User: The target is small ribosomal subunit protein bS6.

Target sequence: MTKYEILYIIRPNIEEEAKKALVERFDSILTDNGAANLESKDWETRKLAYEIQDFREGIYHIVTLEAATDSEALSEFDRLAKINGDILRHMITKVEA

Starting binder: SEERYELAFRMIETVKELVRSGSASKEELLEHFEIVANLAEELGGRLDEEFKRAFREAMELIERYQ

The predicted pose of the binder on its target:
């Protein structure tokens, strides 16, 4: 099991209930596909020094988890995040033990 | 802020690994680096020389990537 960190940036004009549902959905994608020890938290809405998709702000969300290196959790997250119109950017990083 | 530094540094190293392995498109690498660049601007004067060197290395690798 390896520790991973995922940062994703949500469009700033999302409605609060829609943002909550988005975060819950993506947390479930991870846990339903084998992620363990999931911790999920918002950072604040941030000004972007460099515009993303014509937004000058974004909501940063951080998830930490443990999964096998070949886990479907990471690949499924990546696939679904790429097609979700409310997620502007995401990046999965491996955390060294 | 230390949490943000550590994450940004790991992101830089991840970009370098993706370039070396050839496993990502240039568009994906630029999108990842866009996240890194925004985090680096937020950290501002808290960036040490090690971070700045790693950041420049990743940028150069992306620029030369086919």
């Amino acid at each position: 099991m390896t520790k991973y960190e995922i940062l994703y940036i949500i469009r700033p004009n999302i409605e609060e209930e829609a943002k909550k549902a988005l975060v819950e959905r993506f947390d479930s994608i991870l846990t339903d596909n084998g992620a363990a020890n999931l911790e999920s938290k918002d950072w604040e809405t941030r000004k972007l020094a460099y515009e993303i998709q014509d937004f000058r702000e974004g909501i940063y969300h951080i998830v930490t988890l443990e999964a096998a290196t070949d886990s479907e959790a990471l690949s499924e997250f990546d696939r679904l995040a790429k097609i979700n119109g409310d997620i502007l950017r995401h990046m999965i990083t491996k955390v060294e033990a | 802020s230390e949490e943000r530094y550590e994450l940004a540094f790991r992101m830089i190293e991840t970009v370098k690994e993706l370039v070396r392995s050839g496993s990502a498109s240039k568009e994906e690498l630029l999108e990842h680096f866009e996240i890194v660049a925004n985090l680096a601007e937020e950290l501002g004067g808290r960036l040490d020389e090690e971070f700045k060197r790693a950041f420049r290395e990743a940028m150069e690798l992306i620029e030369r990537y086919q």

All structures and binding effects discussed here are computed, not measured.

Is a variant with binder swaps Met11Asn, Ile35Val and Leu39Phe a poorer binder than the start, our initial reference?

Expert: Yes, it is predicted to be far poorer, with no reliable pose. In the reference, these residues cover the target's sheet: Met11 touches Leu7, Met91 and Thr93, Ile35 touches Arg89 and His90, and Leu39 touches Tyr60. Making that nonpolar surface more polar and reshaping it probably spoils the fit.

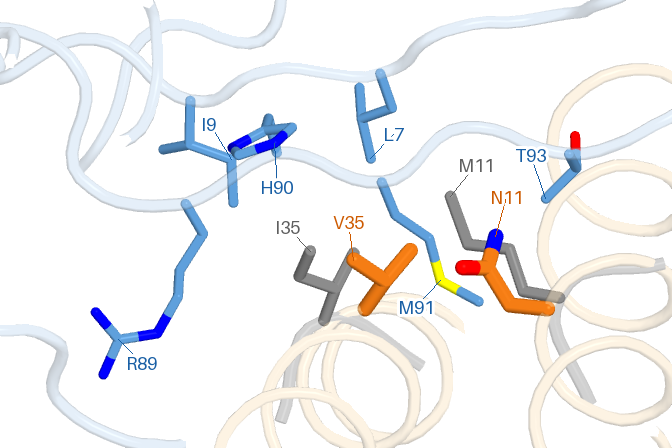
Ile35Val and Met11Asn overlaid on the reference pose near target Leu7, Arg89 and Met91, with old side chains gray, new ones orange and target residues blue. In every panel, a dashed line is a polar contact in that particular model; some don't hold up in repeat predictions, and the text doesn't count them.

User: I'm considering ordering Glu3Asn, Leu7Gly and Glu42Gln together. Better or worse?

Expert: Much worse in the model, which finds no convincing placement. Binder Glu3 and Glu42 form salt bridges with target Lys41 and Arg46, which neutral amides cannot keep. Glycine also removes the side chain lying against target Glu5 and Trp43, and may loosen the first helix.

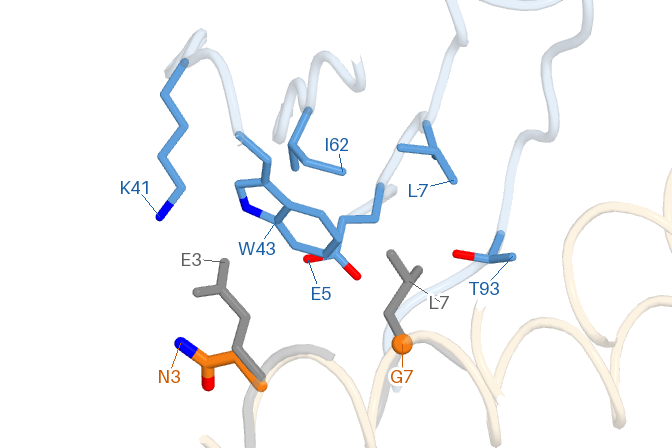
Leu7Gly and Glu3Asn overlaid on the reference pose near target Lys41 and Trp43.

User: Evaluate the effect of Met11His with His32Trp on affinity.

Expert: Predicted affinity falls sharply, and the pose is uncertain. Both original residues touch target Met91, so two stiffer or bulkier rings may crowd the same spot.

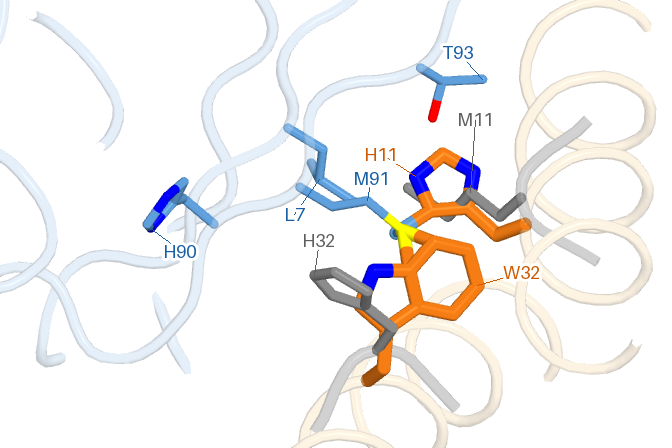
Met11His and His32Trp near target Leu7 and Met91.

User: How would you describe the impact of Glu3Asp with Glu34Asn?

Expert: Negligible, by prediction, so the reference stays. The shorter Asp3 loses steady contact with target Lys41 and Trp43, but also escapes the like charge of Glu5. Asn34 still touches target Ile52 while giving up the salt bridge to Arg89. Neither bridge seems essential here.

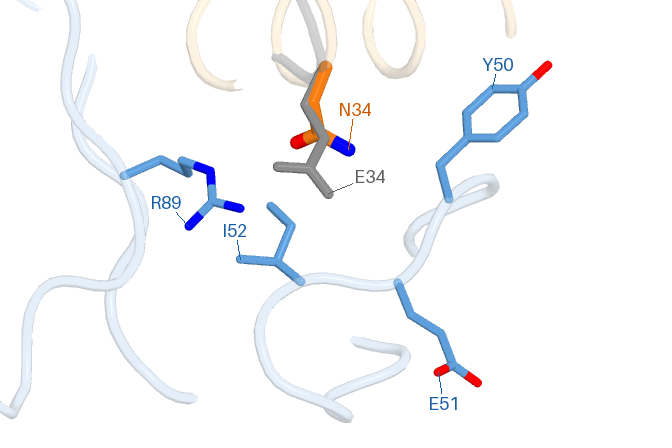
Glu34Asn near target Ile52 and Arg89.

User: Is the variant with Glu31Gln, His32Val and Leu39Met a poorer binder?

Expert: Yes, far poorer as modelled, without a dependable pose. The original residues rest on target Arg89, Met91 and Tyr60, respectively. Valine is short and less suited to a helix, and methionine is floppier than leucine, so packing may suffer.

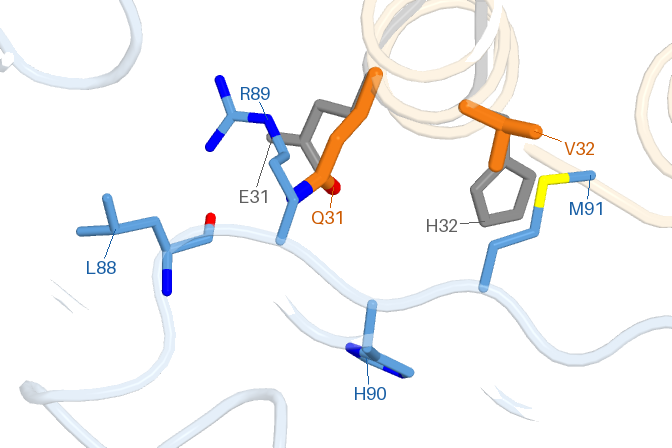
Glu31Gln and His32Val overlaid on the reference pose near target Arg89 and Met91.

User: Would Glu3Asn, Met11Phe and Asn38Lys bind better or worse?

Expert: Expected binding is much worse, with no clear docking. Binder Asn38 nestles against target Leu48 and Tyr50 and hydrogen-bonds to the backbone of Ala49 and Tyr50. Lysine cannot mimic that compact amide, though the lost charge at position 3 and the ring at 11 may also contribute.

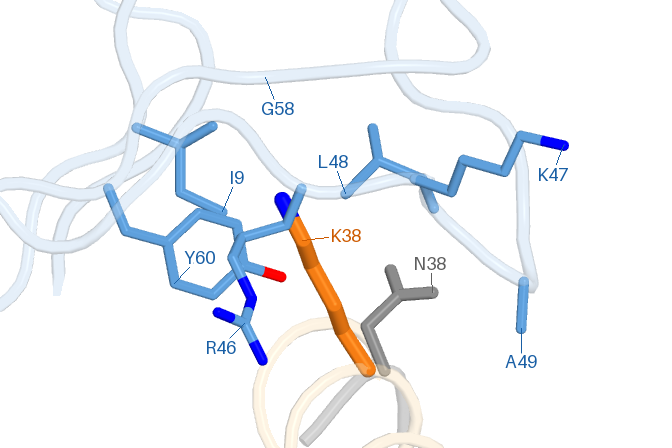
Asn38Lys overlaid on the reference pose near target Leu48 and Ala49.

User: What do Glu13Lys and Glu31Gln do to affinity?

Expert: Predicted affinity increases, and this variant becomes the reference. Binder position 13 has no lasting target contact either way, and Gln31 leans on target Arg89 as the glutamate did. These contacts don't explain the gain. Gln31 also featured in an earlier loss, so its companions evidently matter.

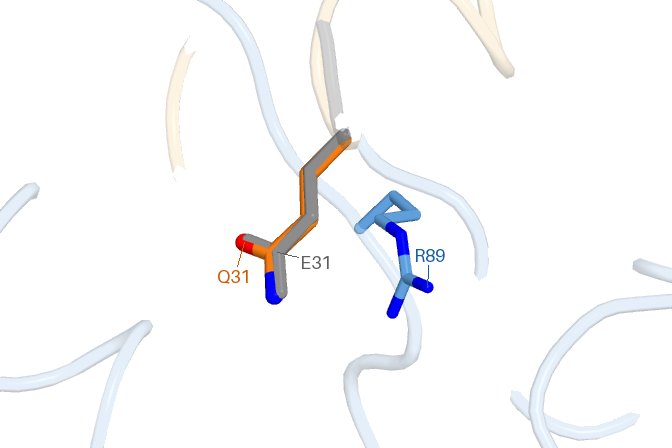
Glu31Gln beside target Arg89.

User: What is the impact of Met11Tyr, Gln31Arg and Glu34Tyr?

Expert: Strongly negative in the prediction, with no trustworthy pose. Arg31 would bring positive charge to target Arg89 just as Tyr34 removes the salt bridge there. Tyr11 also adds bulk against the target's sheet.

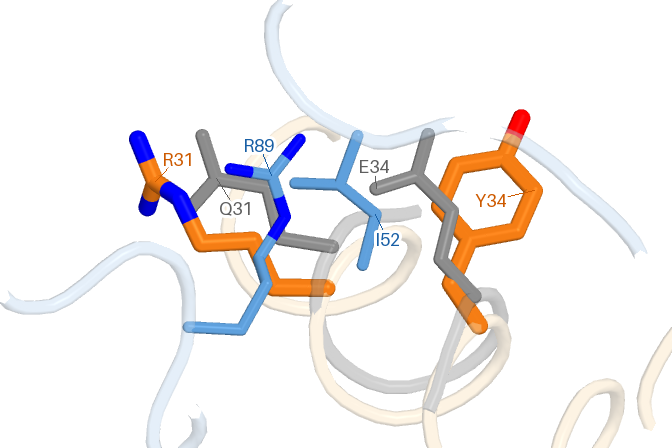
Glu34Tyr and Gln31Arg overlaid on the reference pose near target Ile52 and Arg89.

User: Do Arg4Thr, Arg10Lys and Glu41Arg make a poorer binder?

Expert: Yes, much poorer by computation, and the placement is unresolved. Binder Arg4 lies on target Trp43, Arg10 pairs with Glu5 and touches Val95, and Glu41 meets Ala49. Threonine lacks arginine's reach, and lysine keeps the charge without the flat, hydrogen-bonding tip. Either could matter, as could reversing the charge at 41.

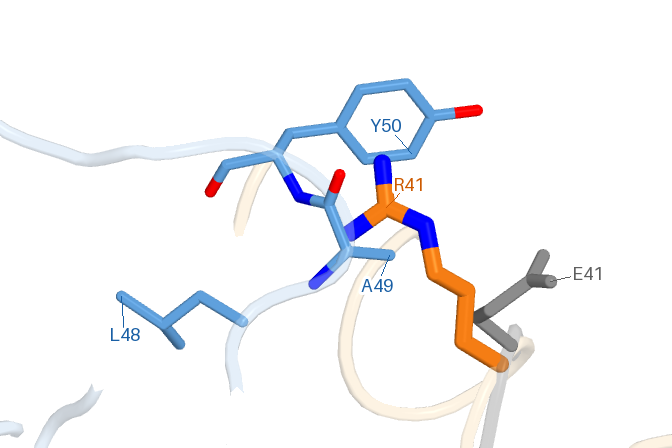
Glu41Arg overlaid on the reference pose near target Ala49 and Tyr50.

User: Suppose I order Glu3Tyr, Arg10Tyr and Gln31Tyr. Better or worse?

Expert: Far worse, the model suggests, and no pose is secure. Tyrosines cannot keep the salt bridges to target Lys41 and Glu5, and the ring at 31 may fit poorly beside target Arg89.

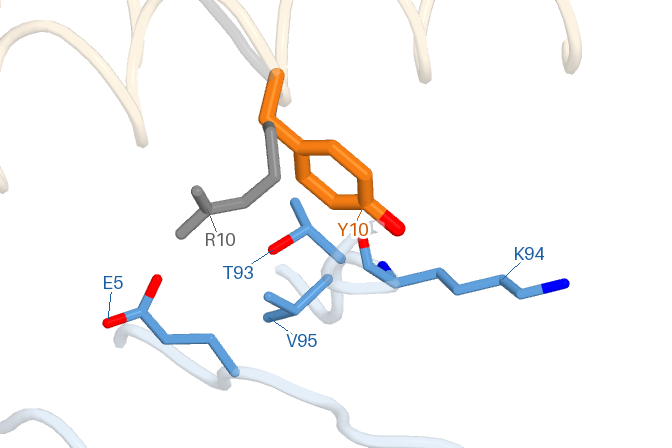
Arg10Tyr overlaid on the reference pose near target Glu5 and Val95.

User: Evaluate Met11Tyr with Glu28Val.

Expert: Computed affinity decreases greatly. Tyr11 keeps methionine's contacts and adds a hydrogen bond to target Glu5, while Val28 loses the salt bridge to target Lys82. Packing shifts elsewhere: binder Ile35 trades target His90 for Met91 and Leu39 gains Trp43, while binder Leu7 leaves Glu5 and Arg10 leaves Val95. The new hydrogen bond apparently cannot offset the other changes.

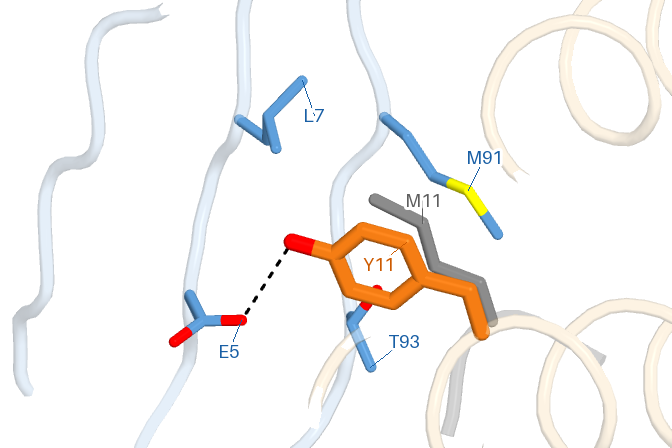
Met11Tyr near target Glu5, Leu7 and Met91.

User: How would you describe the impact of Arg4Lys with Arg10Glu?

Expert: Very negative, going by the model, which cannot place the binder with confidence. Glu10 would face target Glu5, probably turning attraction into repulsion. Lys4 may also cover target Trp43 less well than arginine.

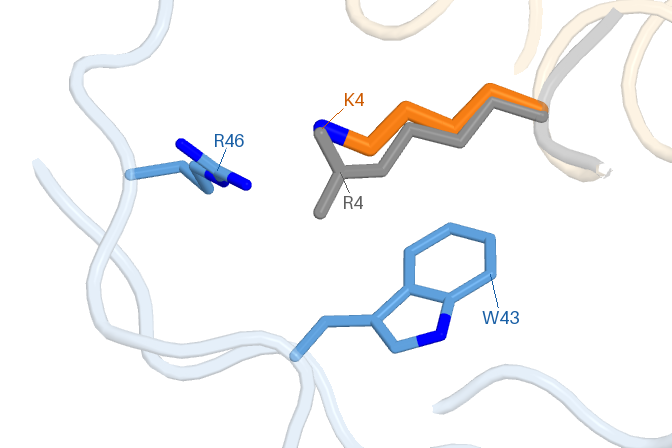
Arg4Lys overlaid on the reference pose near target Trp43 and Arg46.

User: Is the variant with Glu3Gln, Arg10Tyr and Gln31Ser poorer?

Expert: Yes, it is expected to bind far less well, and its pose is doubtful. The bridges to target Lys41 and Glu5 are again forfeited, and serine offers target Arg89 little surface. Every replacement of binder Arg10 so far accompanies a large predicted loss, though never as a lone swap.

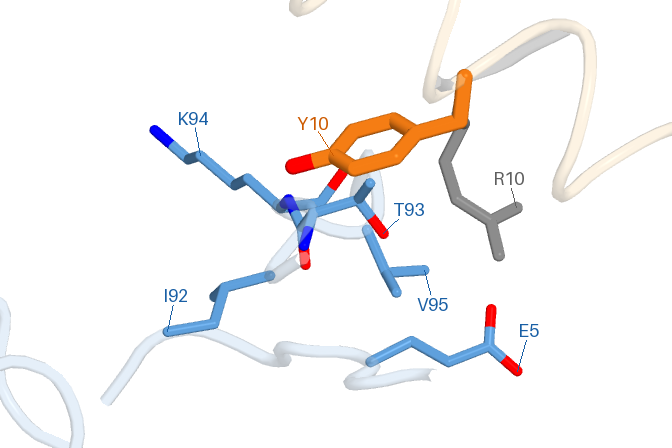
Arg10Tyr overlaid on the reference pose near target Glu5, Thr93 and Val95.

User: Would Leu7Ile, Glu28Lys and Glu34Lys bind better or worse?

Expert: Predicted binding drops steeply, with no settled pose. The two lysines replace the partners of target Lys82 and Arg89 with like charges, which probably repel. That obscures how Ile7 suits target Trp43.

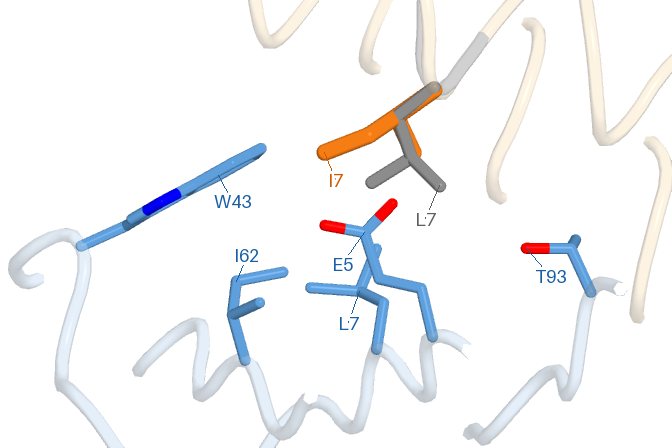
Leu7Ile overlaid on the reference pose near target Glu5 and Trp43.

User: Evaluate the effect of Leu7Val, Ala37Arg and Arg64Asn.

Expert: Modelled affinity increases greatly, making this the new reference. Val7 keeps target Trp43 and exchanges Glu5 for Ile62, a more suitable nonpolar neighbor. Arg37 rests on target Tyr50 as alanine did, perhaps offering the ring more surface. Position 64, in the third helix, stays clear of the target. No swap can be credited alone.

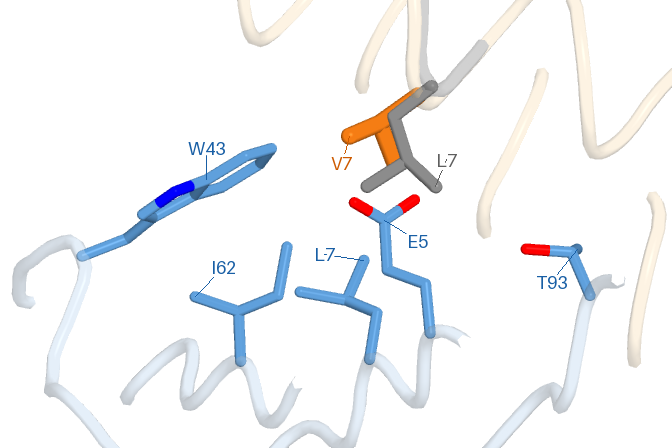
Leu7Val near target Glu5, Trp43 and Ile62.

User: What impact do Met11Ala, Glu28Asp and Gln31Glu have?

Expert: Negative, according to the prediction. Ala11 keeps target Met91 but loses Leu7, and the shorter Asp28 only grazes target Lys82. Glu31 still touches target Arg89. Binder Thr14 and Leu39 pick up target Thr93 and Leu7, respectively, seemingly without making up for the lost reach.

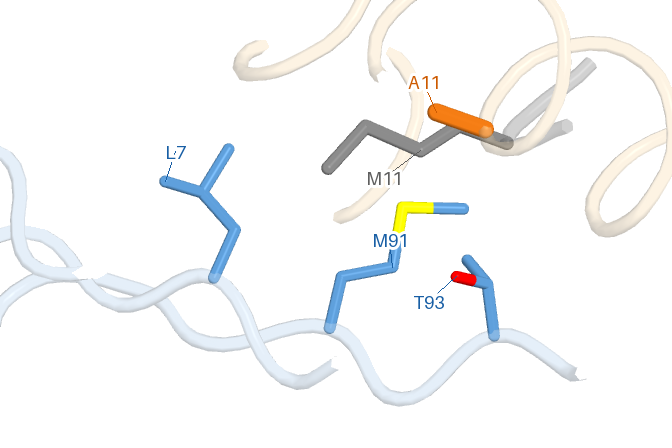
Met11Ala near target Leu7 and Met91.

User: Is a variant with Glu34Leu, Ile35Pro and Arg37Glu a poorer binder?

Expert: Yes, far poorer as computed, with no credible pose. Proline probably distorts the second helix where Ile35 meets target Ile9, Arg89 and His90. Leu34 cannot form a salt bridge to Arg89, and Glu37 reverses the charge beside target Tyr50.

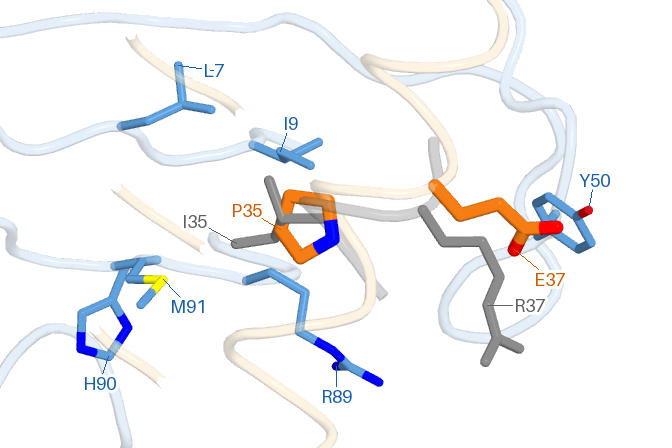
Ile35Pro and Arg37Glu overlaid on the reference pose near target Ile9, Tyr50 and His90.

User: Should I expect better or worse binding from Met11Gln with Glu41Ala?

Expert: Much worse, by prediction. Gln11 keeps target Met91 but loses Leu7, and its polar tip probably suits that greasy patch poorly. Ala41 only brushes target Ala49, whereas glutamate lay against both Ala49 and Tyr50.

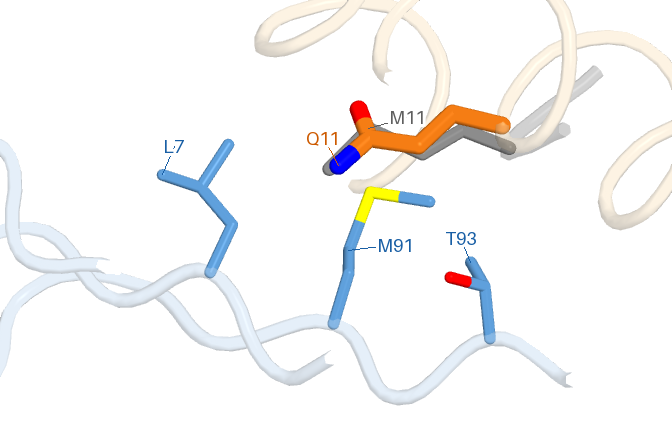
Met11Gln near target Leu7 and Met91.

User: Which design is best overall, and what does this target want?

Expert: The best carries Leu7Val, Glu13Lys, Glu31Gln, Ala37Arg and Arg64Asn. It is predicted to bind far better than the start, with a confidently modelled interface.

Final sequence: SEERYEVAFRMIKTVKELVRSGSASKEELLQHFEIVRNLAEELGGRLDEEFKRAFREAMELIENYQ

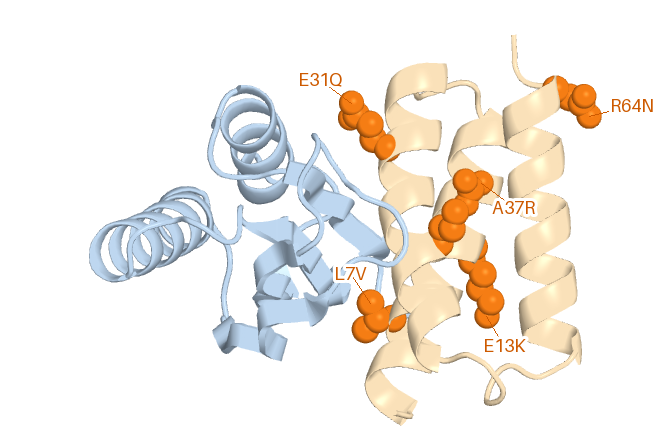
The final complex, with the target pale blue, the binder pale orange and side chains differing from the start as orange spheres.

The predictions favor a nonpolar center on the binder's first two helices: compact Val7 against target Trp43 and Ile62, flexible Met11 against Leu7 and Met91, Ile35 against Ile9 and His90, and Leu39 against Tyr60. Binder His32 helps cover target Met91, and Gln31 lies along Arg89. At the target's loop, they favor Asn38 for backbone hydrogen bonds, with long Arg37 and Glu41 beside target Tyr50.

Around that center, they favor binder Arg4 on target Trp43 and complementary charges: Arg10 for target Glu5, Glu28 for Lys82 and Glu42 for Arg46. The bridges from binder Glu3 and Glu34 look more dispensable. They disfavor rings, polar groups or shortening at position 11, charge reversals at salt bridges, and glycine or proline within the contact helices. Since every variant combines swaps, each single-position preference remains an inference.